The target is a copper-binding protein from Zwartia: MIKLFLGMTICALSANSFAQAMAEGVVRRIDLDNNKITIRHGDIKALDMPPMTMVFVAKQPALLKSLQPGDEVEFEAFEVNGQYLVGKIKKK

The starting antibody Fv, numbered sequentially along each chain, is: VH: QVQLVQSGAEVKKPGSSVKVSCKASGYTFNDNDMSWVRQAPGQGLEWIGGINPFQGMANYNAKFQGRVTITVDKSTTTAYMELSSLRSEDTAVYFCARDDVDDDDDGFDVWGQGTTVTVSS VL: DIQMTQSPSSLSASVGDRVTITCKASQSVYSQLAWYQQKPGKAPKFLIYAASSRASGVPDRFSGSGSGTDFTLTISSLQPEDFATYFCQQDIITPWTFGQGTKLEIK

Predicted structure:
């Protein structure tokens, strides 16, 4: 049990400690002028975030151009310097 | 085929300005950000700034803030970078590069051929 | 700003060798890391995105690995056309920053 748990922990650290956190949610608001998107998201364990509604900054503006409120999305979520970022994002 | 074709080489005096153009073809211009990256002789790559052609909104490396203006002309699918108050250390090759955000590729996937700007007295 | 540091600055190798180039970020960039190849007098060429995914048309002898702060580009069997300078670049947060480059020379 301990050996298996330690092996799984090591694999998880090497595989997921720096992997992008994949999340799902529904777009609530888009603010293109400020490069922000508000998403009602499910659990994001890599960021220790329960299901909630949060404002994210897009890591680059072009990511937001084809989205609108009501879209169901899958997205990468990051935390950098206390900022919550969205990376790759696509409609489901 | 996707292409970025830049304007020709420039020789400038200190204190003047330069405006480099980058004509895009072979893709929907508004779909991707366009960035400008420079390379001084024998040096690495330095990001100057970029622009979202859809909104026309530019962002800049703070190092260049106040001296650089990046714009687009959607009707000619052309991006521009203007650098003012030129100094000798601004001598470099200036590249435009498409910042691909599509599912298949992330990064500067297509580059212009480069524009040499020489600043000398 | 996130500083990217490459190692080594230059190396020489023979055709057929396995070559490894490393890139270290000053803070975590997750897997938001690209690699470029640049030949003298030419624009950079896109090689690797998302730390480990090959760009279109890139031979499978090129591979990338790593996450967080430590990244590696590997060329499994060096070819004469691989003589170039290689750059890493973080794309997590602006300003986008590049490593200083690694010049690969073929013996």

Every structure and binding outcome here is computed rather than measured.

## Step 1: VH D33S and D103L

VH D33 grazes target Q60, P61 and A62, and VH D103 grazes target K88. Do D33S and D103L together compromise binding relative to the starting design, the first incumbent?

Yes, predicted binding falls sharply, and the incumbent stays. No reliable pose emerges, so the contacts cannot show which mutation is responsible.

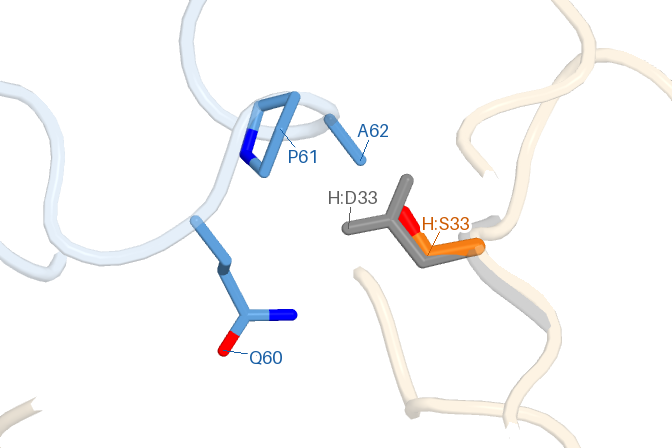
VH D33S overlaid on the earlier pose, with the old side chain gray, the new one orange and target Q60, P61 and A62 blue. Dashes in these pictures mark polar contacts in a single prediction; some don't hold up in repeat predictions, and the text doesn't count them.

## Step 2: VH D102Y, VL Y30M and VL D91Y

VH D102 has no consistent partner. VL Y30 rests on target F78 and E79 and hydrogen-bonds to the latter's backbone, while VL D91 holds target K59 by a salt bridge and a backbone hydrogen bond. What's the verdict on D102Y, Y30M and D91Y?

Unfavourable, with much weaker predicted binding, so none is kept. The pose is uncertain. Losing the tyrosine and the salt-bridging charge may both matter, but their effects cannot be separated.

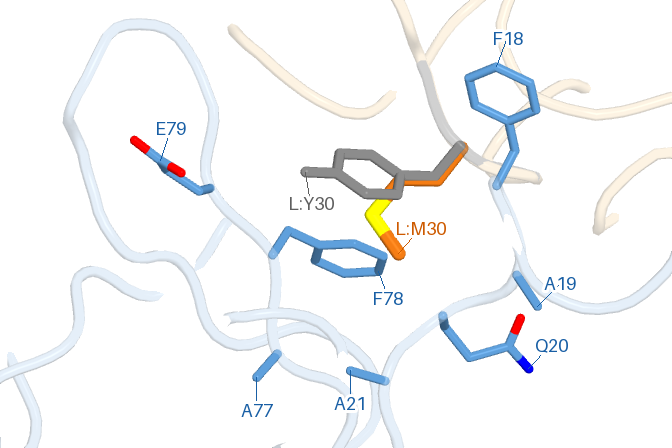
VL Y30M overlaid on the earlier pose, near target Q20, F78 and E79.

## Step 3: VL Q27V

VL Q27 hydrogen-bonds to target N81, in a loop. Is Q27V a good or bad idea for binding?

Neither, really: predicted binding holds steady, and glutamine stays. Valine only brushes target V80 and N81, while VH D103 and VL W96 gain contacts with target K88 and Q60, respectively. The lost bond seems dispensable or easily offset.

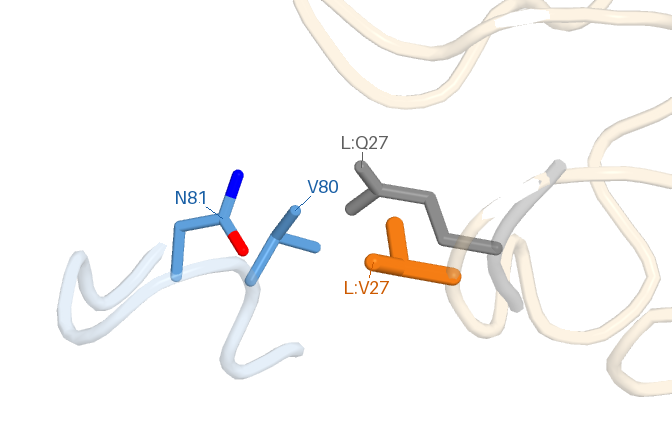
VL Q27V beside target V80 and N81.

## Step 4: VH N52F, D99E and D103E

VH N52 lies against target P61, VH D99 hydrogen-bonds to target Q60, and VH D103 grazes target K88. Do N52F, D99E and D103E compromise binding?

No, they are a predicted improvement, and all enter the incumbent. VH F52 spreads across target L32 and helix residues P61, A62 and K65. VH E99 only skims target Q60, while VH E103 bonds through its backbone to target K88 and salt-bridges target K90. VH F54, Q55 and D100 also gain contacts, with target L32, D33 and Q60, respectively. A ring plausibly suits the largely nonpolar helix face, though this step alone cannot assign credit.

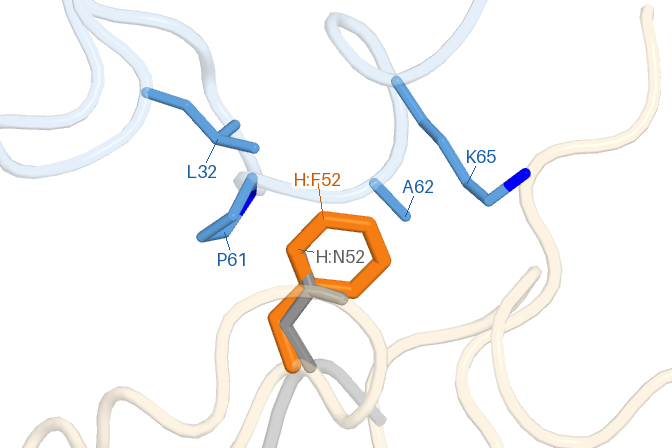
VH N52F with target L32, P61, A62 and K65.

## Step 5: VH F52D

VH F52, in CDR-H2, covers target L32, P61, A62 and K65. What's the verdict on F52D?

Unfavourable: modelled binding weakens, so phenylalanine stays. Aspartate keeps only target P61, and VH F54 loses target L32, although the VH N30 backbone gains a bond to target K65. A short, charged side chain probably covers this patch poorly.

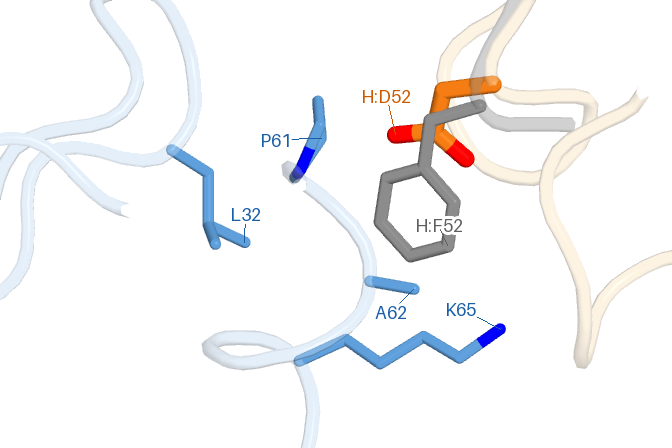
VH F52D with target L32, P61, A62 and K65.

## Step 6: VH M57K and D105S

VH M57 now only brushes target D33, and VH D105 has no lasting contact. Are M57K and D105S a good or bad idea?

A good idea: predicted affinity rises, and both carry forward. VH K57 hydrogen-bonds to the backbone of target D33, and VH S105 grazes target K88. Lysine may suit that acidic loop residue, and serine may ease charge crowding in CDR-H3, but neither is tested alone. Meanwhile, VH D106 comes close to the like-charged target E76.

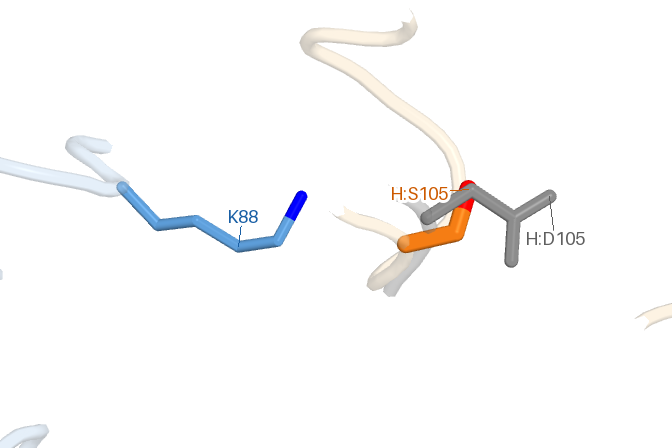
VH D105S near target K88.

## Step 7: VH F52D

In the updated incumbent, VH F52 still covers target L32, P61, A62 and K65. Does F52D compromise binding in this setting?

Yes, predicted binding drops, and the mutation is set aside. The contacts shift as in step 5, and VH D31 also loses its salt bridge to target K65. The repeat supports a preference for nonpolar bulk here.

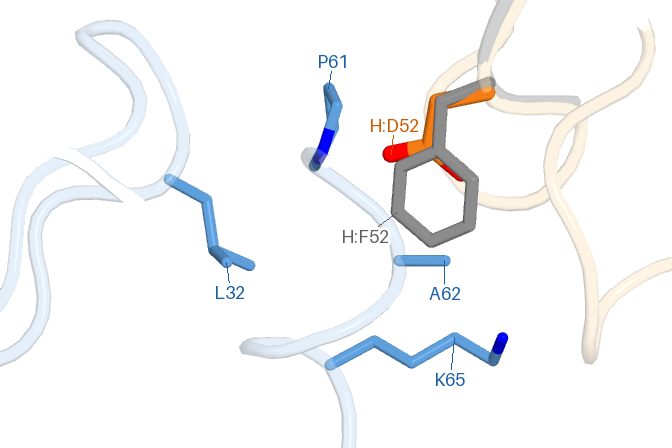
VH F52D beside target L32, P61, A62 and K65.

## Step 8: VL Q32W

VL Q32, in CDR-L1, hydrogen-bonds to target K59 and leans on target F78. What's the verdict on Q32W?

Unfavourable, with far weaker computed binding, so glutamine remains. The antibody cannot be placed reliably. Tryptophan may simply be too large for the site.

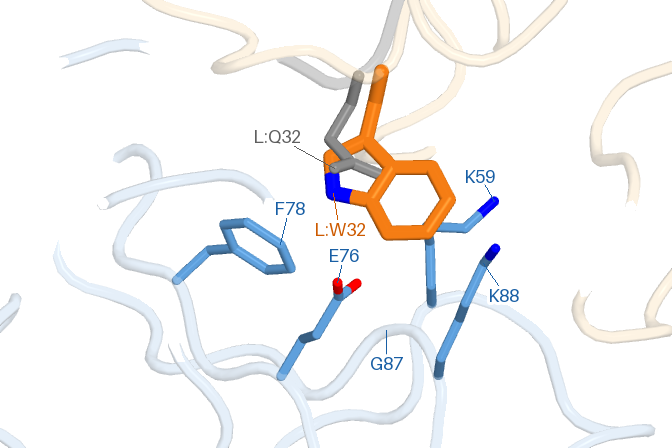
VL Q32W with target K59, E76, F78 and K88.

## Step 9: VH N32I

VH N32, in CDR-H1, makes only glancing contact with target A62. Is N32I a good or bad idea?

Neither: expected binding is about the same, and the incumbent stands. Isoleucine is just as peripheral, which may explain the tolerance. Nearby, VH D31 settles against target K65, and VH D33 and E99 gain hydrogen bonds to target Q60, without evident benefit.

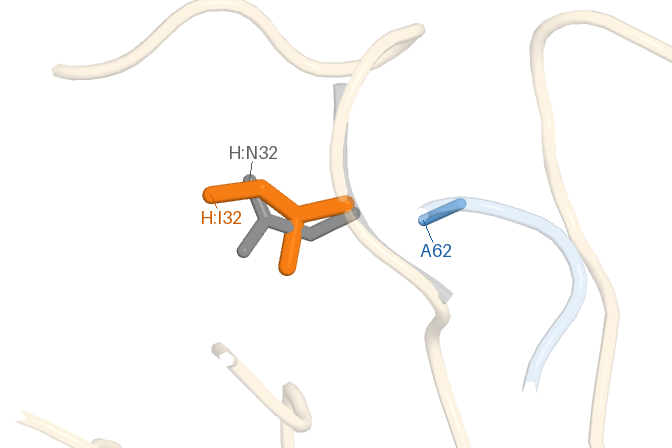
VH N32I beside target A62.

## Step 10: VH E99L and V101A

In CDR-H3, VH E99 skims target Q60, and VH V101 sits against it. Do E99L and V101A compromise binding?

No, they roughly match the incumbent in prediction, and are not adopted. Leucine now rests on target Q60, while alanine only brushes target Q60 and A62, so gain and loss may cancel. VH D33 trades its bond to the target A62 backbone for contact with target P61.

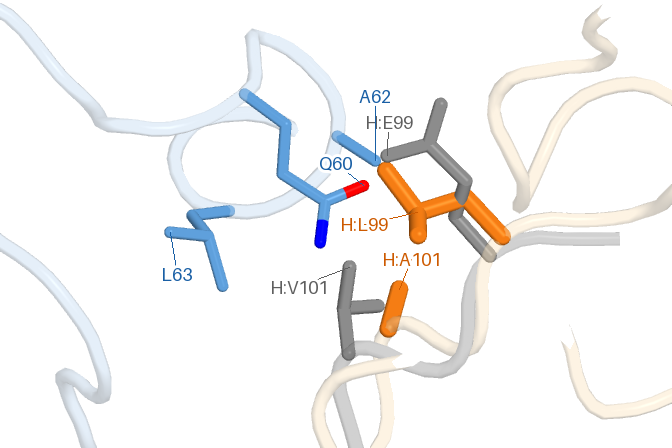
VH V101A and E99L with target Q60, A62 and L63.

## Step 11: VH D106G

VH D106 salt-bridges target K59 and lies near the acidic target E76. What's the verdict on D106G?

Favourable: predicted binding improves, and glycine joins the incumbent. It scarcely contacts target K59 and Q60, but VH D33 settles onto target P61 and A62, and VH E99 bonds to target Q60. VH F52 loses target L32. Relief of charge repulsion, perhaps with extra loop flexibility, seems to outweigh the lost salt bridge.

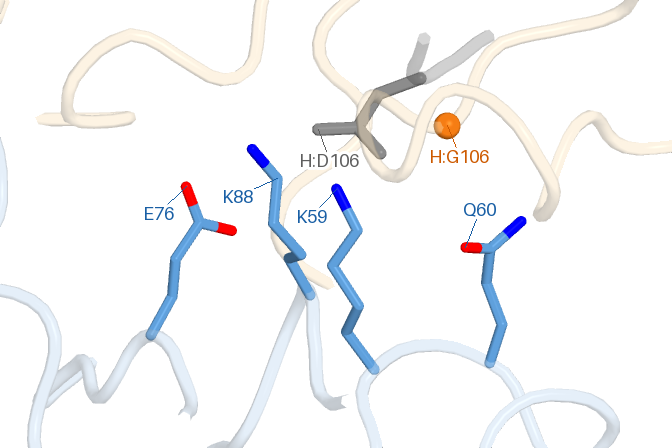
VH D106G with target K59, Q60, E76 and K88.

## Step 12: VL Q32Y

VL Q32 still bonds to target K59 and lies against target F78. Is Q32Y a good or bad idea?

A bad idea: modelled binding drops steeply, and glutamine is retained. Tyrosine contacts both residues and hydrogen-bonds to target E76, with further gains elsewhere, including a salt bridge from VH D104 to target K88. However, VL D91 loses its salt bridge to target K59, and VH D33 its packing against target P61 and A62. As with tryptophan, a bulky ring may disturb the surrounding fit.

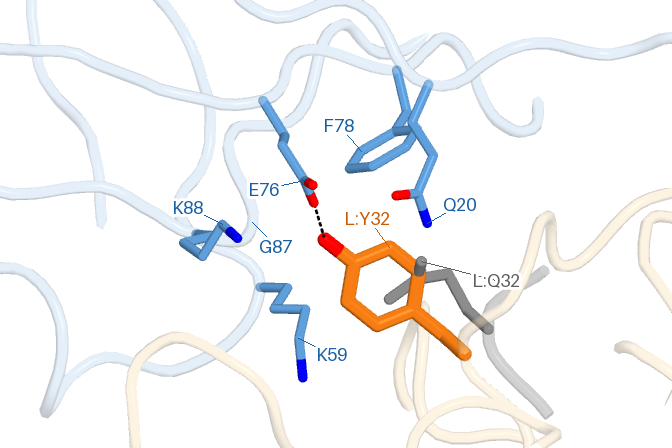
VL Q32Y with target K59, E76, F78 and K88.

## Step 13: VH E99D and VL Y30K

VH E99 hydrogen-bonds to target Q60, while VL Y30 rests on target F78 and bonds to the target E79 backbone. Do E99D and Y30K compromise binding?

Yes, severely in prediction, and neither is kept. There is no dependable pose to inspect. Y30K is the likelier cause, since the starting design accommodates aspartate at VH 99.

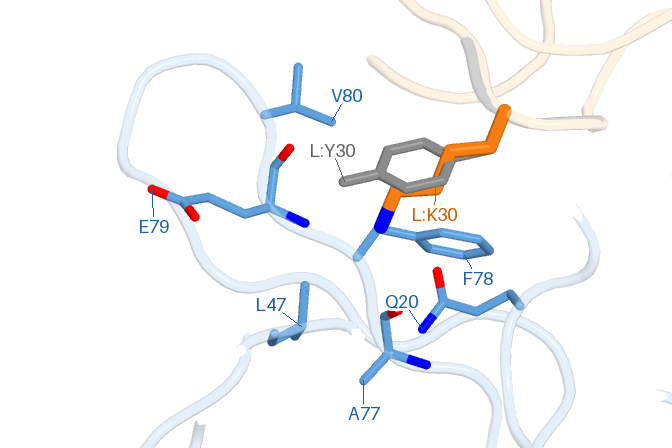
VL Y30K overlaid on the earlier pose, near target F78, E79 and V80.

## Step 14: VH F54M, VL Y30T and VL I92V

VH F54 lies on target L32 and K65, VL Y30 engages target F78 and E79, and VL I92 nestles among target F78, V80 and L85. What's the verdict on F54M, Y30T and I92V?

Unfavourable, with a large predicted loss, so the incumbent holds. Methionine retains only target K65, threonine merely grazes target F18 and F78, and valine retains only target V80. VL W96 also loses target Q60. Thinner hydrophobic packing is a likely cause, though no single mutation can be blamed.

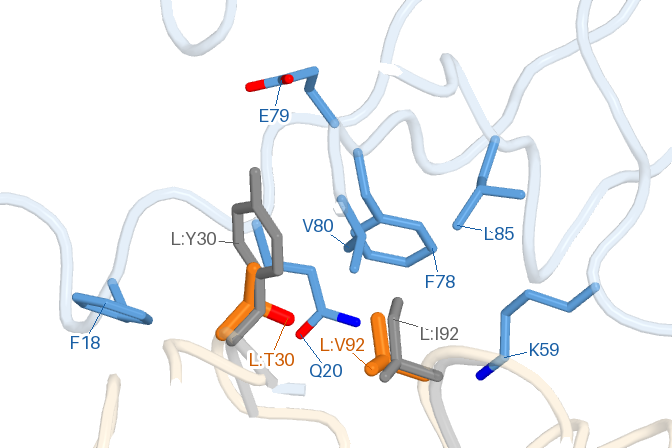
VL I92V and Y30T with target F18, F78, E79, V80 and L85.

## Step 15: VH D33N

VH D33 sits against target P61 and A62 and hydrogen-bonds to the latter's backbone. Is D33N a good or bad idea?

Neither, really: computed binding holds steady, and aspartate stays. Asparagine preserves the backbone bond and the contact with target P61. It also engages target Q60, which VH E99 and VL W96 release, and VH F52 regains target L32. Shape and hydrogen bonding may matter more here than charge.

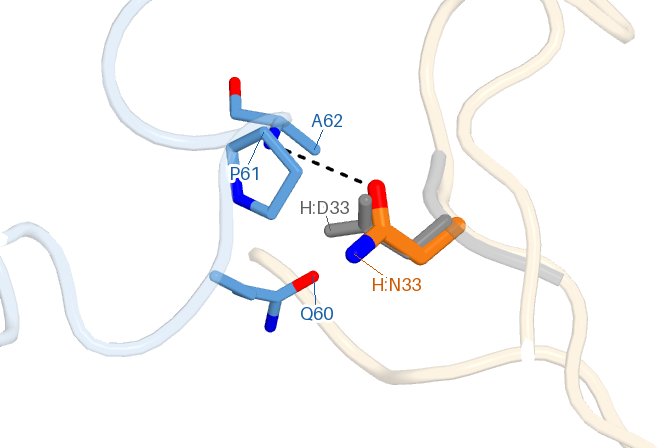
VH D33N with target Q60, P61 and A62.

## Step 16: VL Y30L

VL Y30 meets a target strand, resting on F78 and bonding to the backbone of E79. Does Y30L compromise binding?

Yes, predicted binding is far weaker, and tyrosine stays. Leucine still contacts target F78 but cannot supply the hydrogen bond. This isolated mutation suggests that hydrophobicity alone cannot replace tyrosine's ring and hydroxyl.

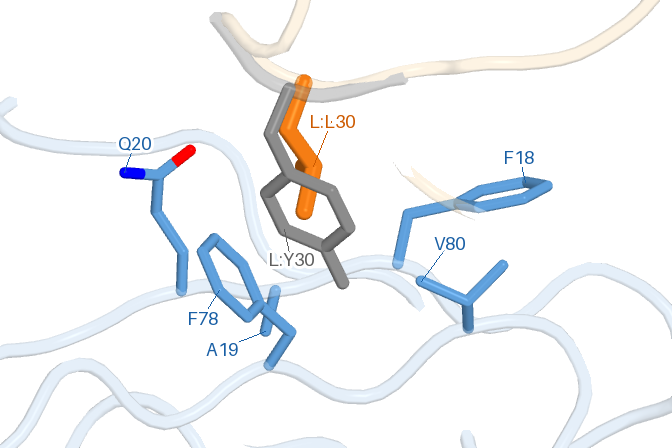
VL Y30L near target F18, F78 and V80, with the old binder overlaid on the new pose.

## Step 17: VL I92P

VL I92, in CDR-L3, fits against target strand residues F78, V80 and L85. What's the verdict on I92P?

Unfavourable: expected binding falls greatly, and isoleucine remains. No trustworthy pose shows why. Proline may both reduce packing and distort the loop beside VL D91.

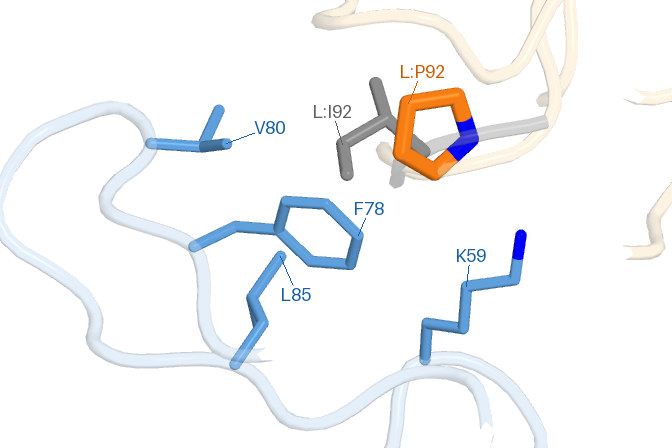
VL I92P overlaid on the earlier pose, with target K59, F78, V80 and L85.

## The best design

The final incumbent carries VH N52F, M57K, D99E, D103E, D105S and D106G. It has a confidently modelled interface and is predicted to bind far better than the start.

Its sequence is: VH: QVQLVQSGAEVKKPGSSVKVSCKASGYTFNDNDMSWVRQAPGQGLEWIGGIFPFQGKANYNAKFQGRVTITVDKSTTTAYMELSSLRSEDTAVYFCAREDVDEDSGGFDVWGQGTTVTVSS VL: DIQMTQSPSSLSASVGDRVTITCKASQSVYSQLAWYQQKPGKAPKFLIYAASSRASGVPDRFSGSGSGTDFTLTISSLQPEDFATYFCQQDIITPWTFGQGTKLEIK

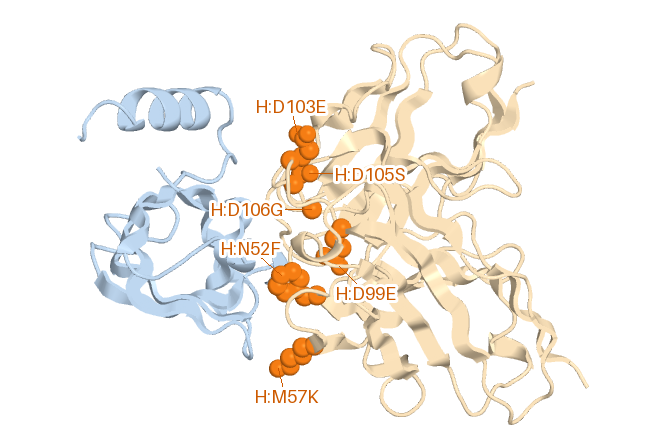
The final complex, with the target pale blue, the binder pale orange and side chains that differ from the start as orange spheres.

## What this target wants

On the target strands around F78, the predictions favour tyrosine at VL 30, combining packing with a hydrogen bond, and isoleucine at VL 92, reaching target F78, V80 and L85. Around target K59, they favour glutamine at VL 32, alongside a salt bridge from VL D91.

On the target helix, they favour an aromatic ring at VH 52 and a small hydrogen-bond acceptor, aspartate or asparagine, at VH 33. They also prefer glycine at VH 106 and, as a pair, VH K57 and S105. VL 27 and VH 32 appear more tolerant, as do VH 99 and 101 when changed together.

The predictions argue against large rings at VL 32, replacing VL Y30, proline at VL 92, and aspartate at VH 52 or beside target E76.